Biochemist: The target is a bacterial protein containing a phage ABA sandwich domain, and the binder is a nanobody, numbered sequentially along its chain.

Target sequence: MITDRELLELAAKTVGVNGQYFWNIDDAGIETEGGRVWNPLSDDGDALRLAVTLRFRVSTPTAGVRYGERAVAESQDRPHGVFSNCGDEALDKADPLAATRRAIVRAAAEIGKTMPS

Starting nanobody: QVQLQESGGGLVQPGGSLRLSCAASGFTIRNTTMSWVRQAPGEGREWVSSILPNGGLTYYADSVKGRFTIARDNVKNTLYLLMDSLKSDDTAVYYCARVDVLSGDLFSSWGQGTQVTVSS

Backbone model:
Amino acid sequence: MITDRELLELAAKTVGVNGQYFWNIDDAGIETEGGRVWNPLSDDGDALRLAVTLRFRVSTPTAGVRYGERAVAESQDRPHGVFSNCGDEALDKADPLAATRRAIVRAAAEIGKTMPS
Amino acid sequence: QVQLQESGGGLVQPGGSLRLSCAASGFTIRNTTMSWVRQAPGEGREWVSSILPNGGLTYYADSVKGRFTIARDNVKNTLYLLMDSLKSDDTAVYYCARVDVLSGDLFSSWGQGTQVTVSS
């Protein structure tokens, strides 16, 4: 099972966010050189910029006619097609914003798995 | 100081080819997402192509897929756009841009641009 740390590290690789994973009681993410903590799982702006950079099509749970009521992030660029939901259907209902962010990050992580370290 | 300078534009006939260059300084293009963006007169900016960090993946707008190739030379710190099968709709000023996912403006730096004109 892939952890949130692993997801963030893979996603950071796709867009050149350099830093180390940081965790404390109040915050988590990739801490960059200026002390800015990057976390598209928890920050809407970080997630949106990630999705736009990677050219994802994003479906929210409330617009889920095509994919049911599931958050989905996908890329249609060949050969680099990816498709991810948030991995937890209960989250789609309980917290659609978090579900949408997670779908974006999971899709980015799939791209990151194909990239050299 | 981040600087980007585009070159290689010119006048070309439909079906022709051009290679655009973007010399970068103040950062290492290997470590960032780089993009080409174009703007025709009286129109908004249109994203053309991106290349992800390192040996990263390449992306293209549907309008240019199969005709354009983005590449970079990490030794020269230079981004390229190889354009084939050019059409009149490709006429625009072409900019290279550095993508910064940490700031509010995704394309935080770009140069003065280079004009590509495809005569009918």

What is the site like?

Structural biologist: It combines nonpolar target residues, including Val15, Trp38 and Leu54, with charged ones such as Arg49 and Asp77. All the structures and outcomes here come from computation, not experiment. Each mutant is made from and compared with the reference, the best design so far, which only an improvement replaces.

Biochemist: The binder's Gly55, in CDR2, grazes the target's Pro116. Would binding be better or worse after Gly55→Ser?

Structural biologist: Far worse, by prediction, with no reliable docking. This loop may need glycine's small size or backbone freedom.

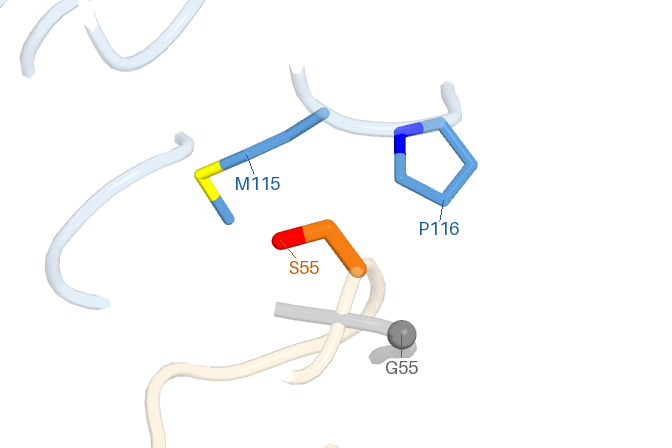
Gly55→Ser overlaid on the reference pose, with the old side chain gray, the new one orange, and target Met115 and Pro116 blue. These views use one predicted model apiece and draw its polar contacts as dashes; the discussion ignores those that don't recur across predictions.

Biochemist: Asn31, in CDR1, brushes the target's Gly16. Should I expect Asn31→Gln to boost binding?

Structural biologist: No, expect little change. Glutamine only skims target Gly16 and Asn18, so this position seems peripheral. Asn31 stays.

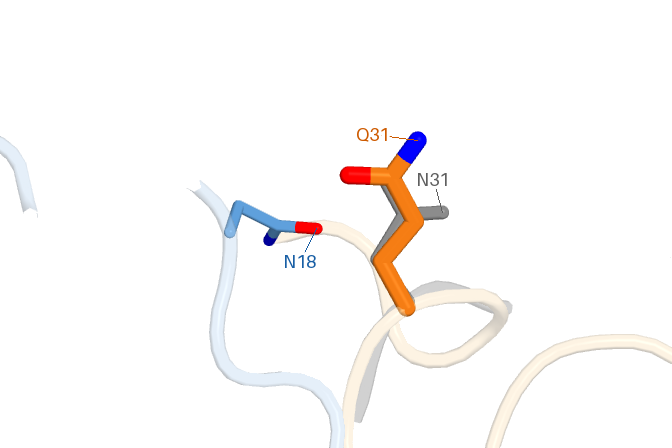
Asn31→Gln with target Asn18.

Biochemist: CDR2's Leu57 rests on target His80 and Ile111, while CDR3's Phe107 has no consistent contact. Should Leu57→Phe with Phe107→Ser bind worse than the reference?

Structural biologist: Yes, much worse in the prediction, which finds no convincing pose. The ring might crowd the target, or losing Phe107 might unsettle CDR3; the two can't be separated.

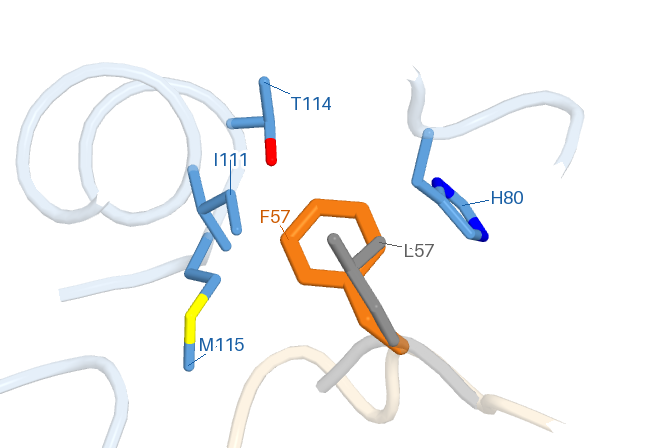
Leu57→Phe overlaid on the reference pose, with target His80 and Ile111.

Biochemist: How is binding affected by Leu57→Thr alone, at that same contact?

Structural biologist: Negatively, the model suggests. Threonine only grazes target Arg78 and Pro79. Binder Tyr59 gains contact with target Leu54, but that apparently can't replace the larger, nonpolar leucine's packing.

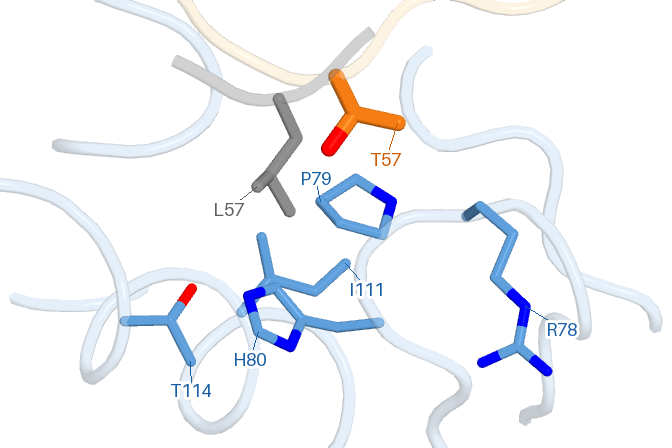
Leu57→Thr with target Arg78, Pro79, His80 and Ile111.

Biochemist: CDR2's Leu52 meets target Leu54. CDR3's Leu102 lies against target Thr32, Arg36 and Trp38, with a backbone hydrogen bond to Arg36. Is binding preserved with Leu52→Asp and Leu102→Gly?

Structural biologist: No, predicted binding falls sharply, and the placement becomes uncertain. Burying a charge and removing a packing side chain could each be costly.

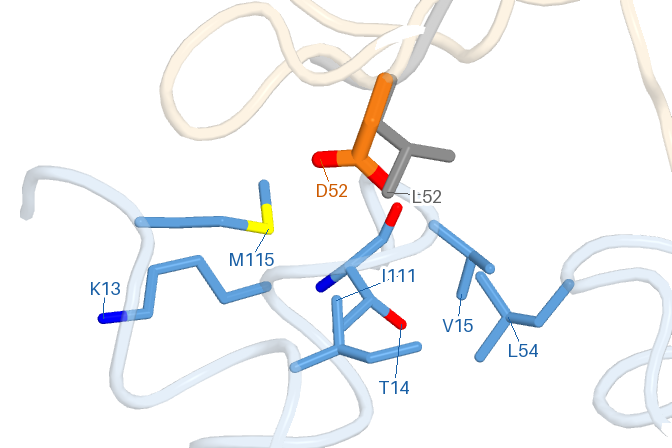
Leu52→Asp overlaid on the reference pose, with target Leu54, Ile111 and Met115.

Biochemist: Leu52→Phe alters that same Leu54 contact, and Val99→Ala trims a CDR3 residue that skims target Thr53. Together, better or worse?

Structural biologist: Far worse, as modelled, with no trustworthy complex. Phenylalanine may be too bulky, though Val99 might also support its own loop.

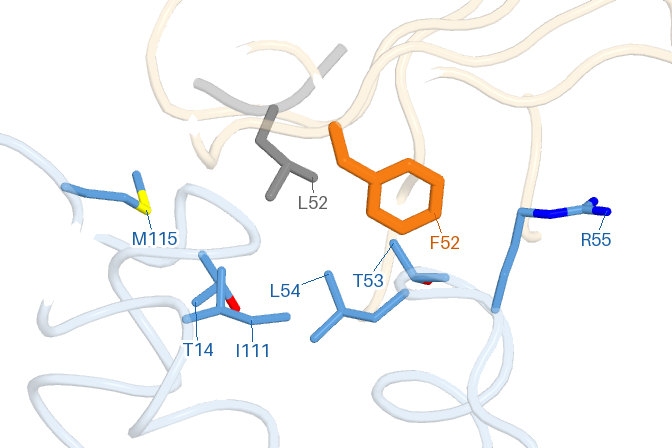
Leu52→Phe with target Thr53, Leu54 and Met115.

Biochemist: CDR3's Val101 touches target Val15 and Thr53, with a backbone hydrogen bond to Arg49. Should I expect a boost from Val101→Met plus Leu57→Ile, at the His80 and Ile111 contact?

Structural biologist: Yes, a boost is predicted, and this becomes the reference. Met101 keeps valine's contacts and adds packing against target Val17, Arg49 and Leu50, while Ile57 meets target His80 and Met115. Binder Tyr59 gains target Leu54, and binder Leu106 loses target Val52. Methionine's flexible reach plausibly helps, but neither edit is isolated here.

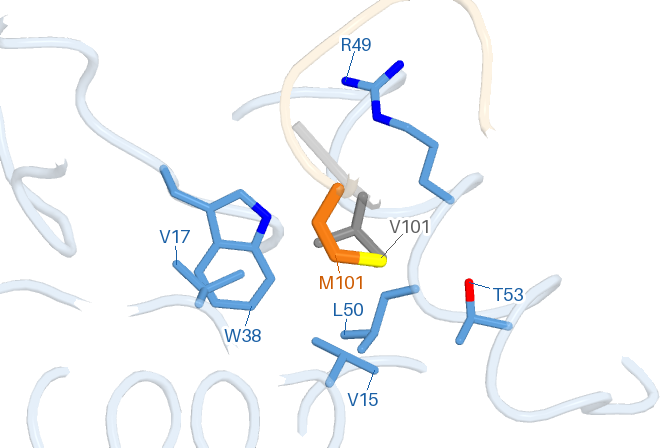
Val101→Met with target Val15, Val17, Arg49, Leu50 and Thr53.

Biochemist: CDR1's Thr33 sits against target Thr53. Should Thr33→Asn bind worse than the new reference?

Structural biologist: Yes, it's predicted to. Asparagine still meets Thr53, so the contacts don't explain it. Perhaps this spot dislikes greater polarity.

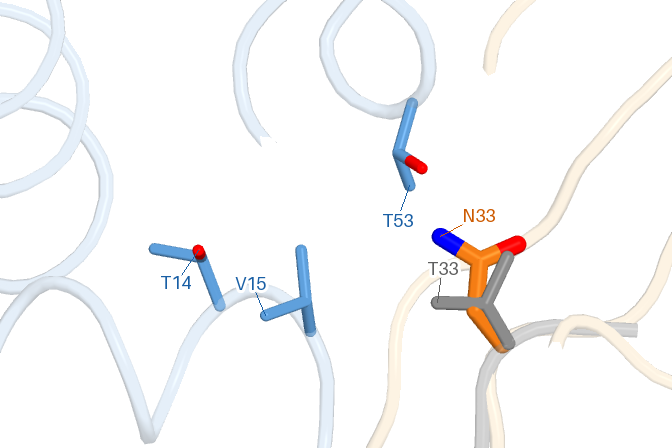
Thr33→Asn with target Thr14, Val15 and Thr53.

Biochemist: CDR2's Pro53 lies along target Thr14, Val15 and Gly16, and its neighbor Gly55 started out near target Pro116. How do Pro53→Leu and Gly55→Leu together affect binding?

Structural biologist: Very negatively, by prediction, leaving no dependable pose. Proline and glycine both shape turns, so either replacement could distort the loop.

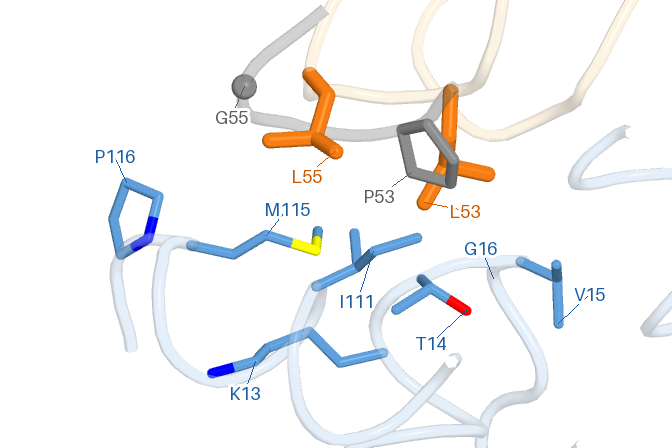
Pro53→Leu and Gly55→Leu with target Thr14, Val15, Gly16 and Pro116.

Biochemist: Binder Met101 nestles among target Val15, Val17, Arg49, Leu50 and Thr53. Is binding preserved with Met101→Ile?

Structural biologist: No, computed binding is reduced. Isoleucine keeps only Val15 and Arg49, including the hydrogen bond, and binder Pro53 loses target Thr14. A shorter, branched side chain seems unable to fill the space.

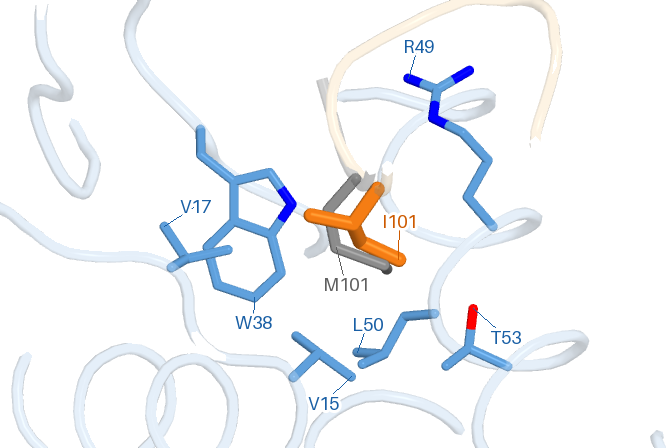
Met101→Ile with target Val15, Val17, Arg49 and Leu50.

Biochemist: And in those same surroundings, is Met101→Asp better or worse?

Structural biologist: Much worse, the prediction says, with no settled binding mode. Despite the target's nearby Arg49, a short, charged side chain probably suits this largely nonpolar patch poorly.

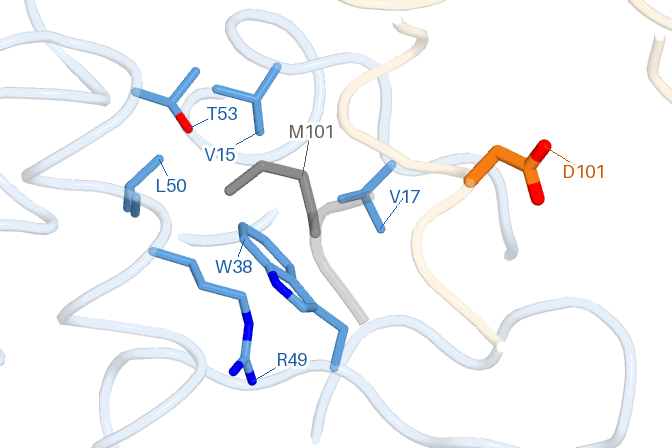
Met101→Asp overlaid on the reference pose, with target Val15, Arg49 and Leu50.

Biochemist: Back at the target's Thr14 to Gly16 stretch, should I expect Pro53→Gln to boost binding?

Structural biologist: No, expect a steep decline. The nanobody can't be placed with confidence. This single edit suggests that proline's compact ring or rigidity matters in itself.

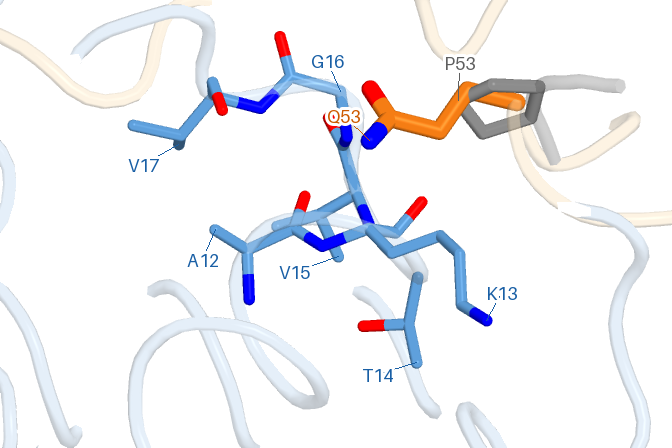
Pro53→Gln overlaid on the reference pose, with target Thr14, Val15 and Gly16.

Biochemist: Binder Ile57 touches target His80 and Met115, and binder Leu102 touches target Thr32, Arg36 and Trp38. Should Ile57→Leu with Leu102→Phe bind worse than the reference?

Structural biologist: Yes, weaker binding is expected. Leu57 keeps His80 but loses Met115, while Phe102 retains leucine's partners and hydrogen bond. Either the lost packing or the ring's bulk could be responsible.

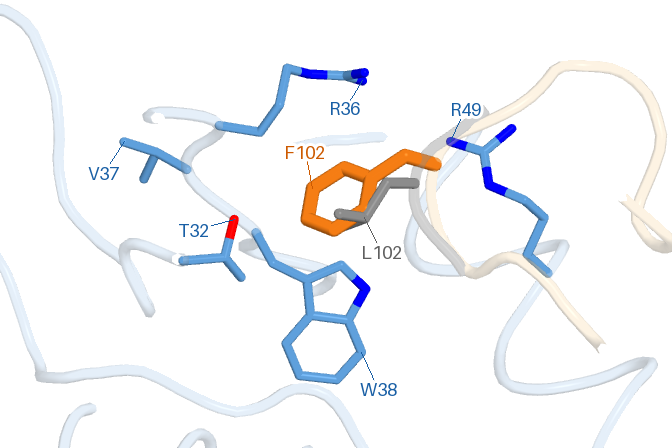
Leu102→Phe with target Thr32, Arg36 and Trp38.

Biochemist: How does Gly55→Ser, at the glycine that originally grazed target Pro116, affect the current reference?

Structural biologist: Negatively, though the predicted drop is less severe than before. Serine rests against target Met115, so a new contact needn't be a gain. Glycine may simply suit the loop's shape better.

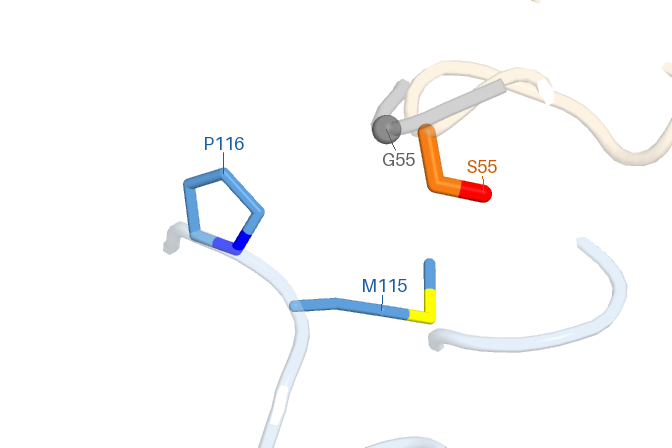
Gly55→Ser with target Met115 and Pro116.

Biochemist: Is binding preserved with Thr33→Val, where threonine meets target Thr53?

Structural biologist: Preserved and greatly improved in the prediction, making this the reference. Valine keeps Thr53 and adds target Val15. Binder Leu52 gains target Met115, while binder Pro53 loses target Gly16. Valine has threonine's shape with a methyl replacing the hydroxyl, so this spot probably favors nonpolar groups, which also fits the asparagine result.

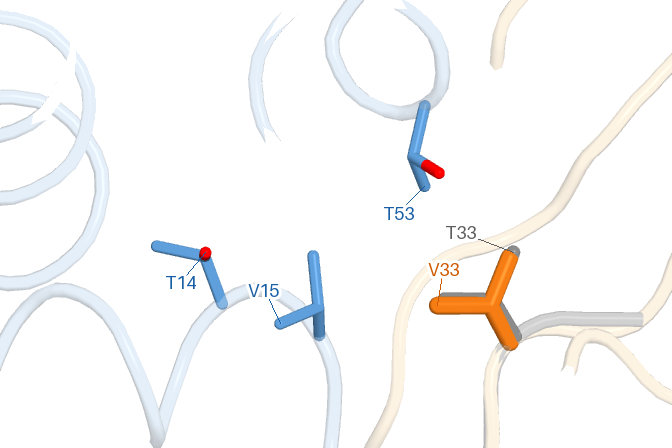
Thr33→Val with target Thr14, Val15 and Thr53.

Biochemist: Binder Leu52 now touches target Leu54 and Met115, and CDR3's Ser103 has a backbone hydrogen bond to target Arg49. Better or worse after Leu52→Ile and Ser103→Thr?

Structural biologist: Worse, as computed. Thr103 keeps the bond, but Ile52 holds only Met115. Binder Ile57 loses Met115, and framework Lys65 loses its salt bridge to target Asp77. Altered branching at position 52 may shift the binder, though threonine could contribute.

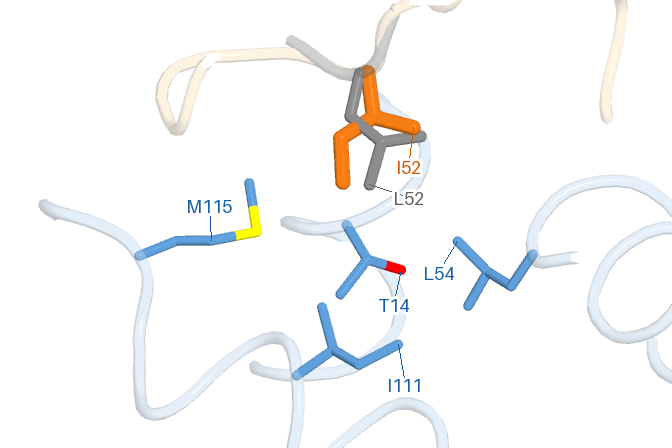
Leu52→Ile with target Leu54 and Met115.

Biochemist: Which design is best overall?

Structural biologist: The one carrying Thr33→Val, Leu57→Ile and Val101→Met. It has a confidently modelled interface and is predicted to bind far better than the start.

Final nanobody: QVQLQESGGGLVQPGGSLRLSCAASGFTIRNTVMSWVRQAPGEGREWVSSILPNGGITYYADSVKGRFTIARDNVKNTLYLLMDSLKSDDTAVYYCARVDMLSGDLFSSWGQGTQVTVSS

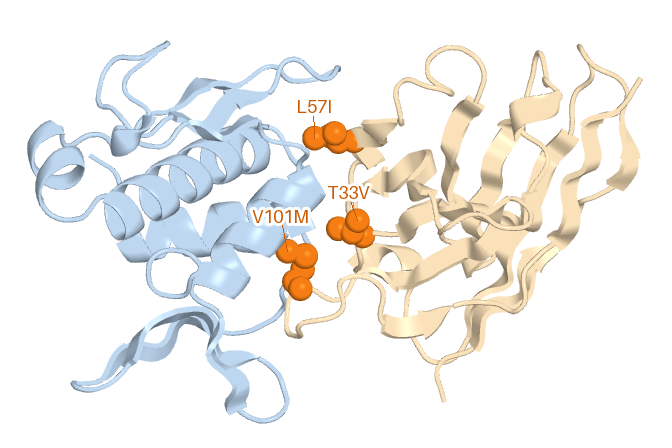
The final complex, with the target pale blue, the binder pale orange and the changed side chains as orange spheres.

Biochemist: So what does this target want from a binder?

Structural biologist: The predictions favor closely fitted nonpolar side chains. At binder position 33 that means a small valine against target Val15 and Thr53, and at 101 a long, flexible methionine reaching target Val17 and Leu50. In CDR2 they favor Leu52 against target Leu54 and Met115, Pro53 and Gly55 left intact, and an aliphatic residue at 57, where the final model has isoleucine meeting target Pro79 and Met115.

That model also retains binder Leu102 beside target Trp38, and CDR3's backbone hydrogen bonds to target Arg36 and Arg49. Binder Trp47 and Tyr59 lie against target Arg55, and binder Lys65 pairs with target Asp77, though close to Arg55's like charge.

The predictions argue against polar replacements at 33, 53 or 57, a shorter or acidic residue at 101, and added bulk at 55. Phenylalanine at 52, 57 or 102 also looks risky, but that evidence comes only from paired edits.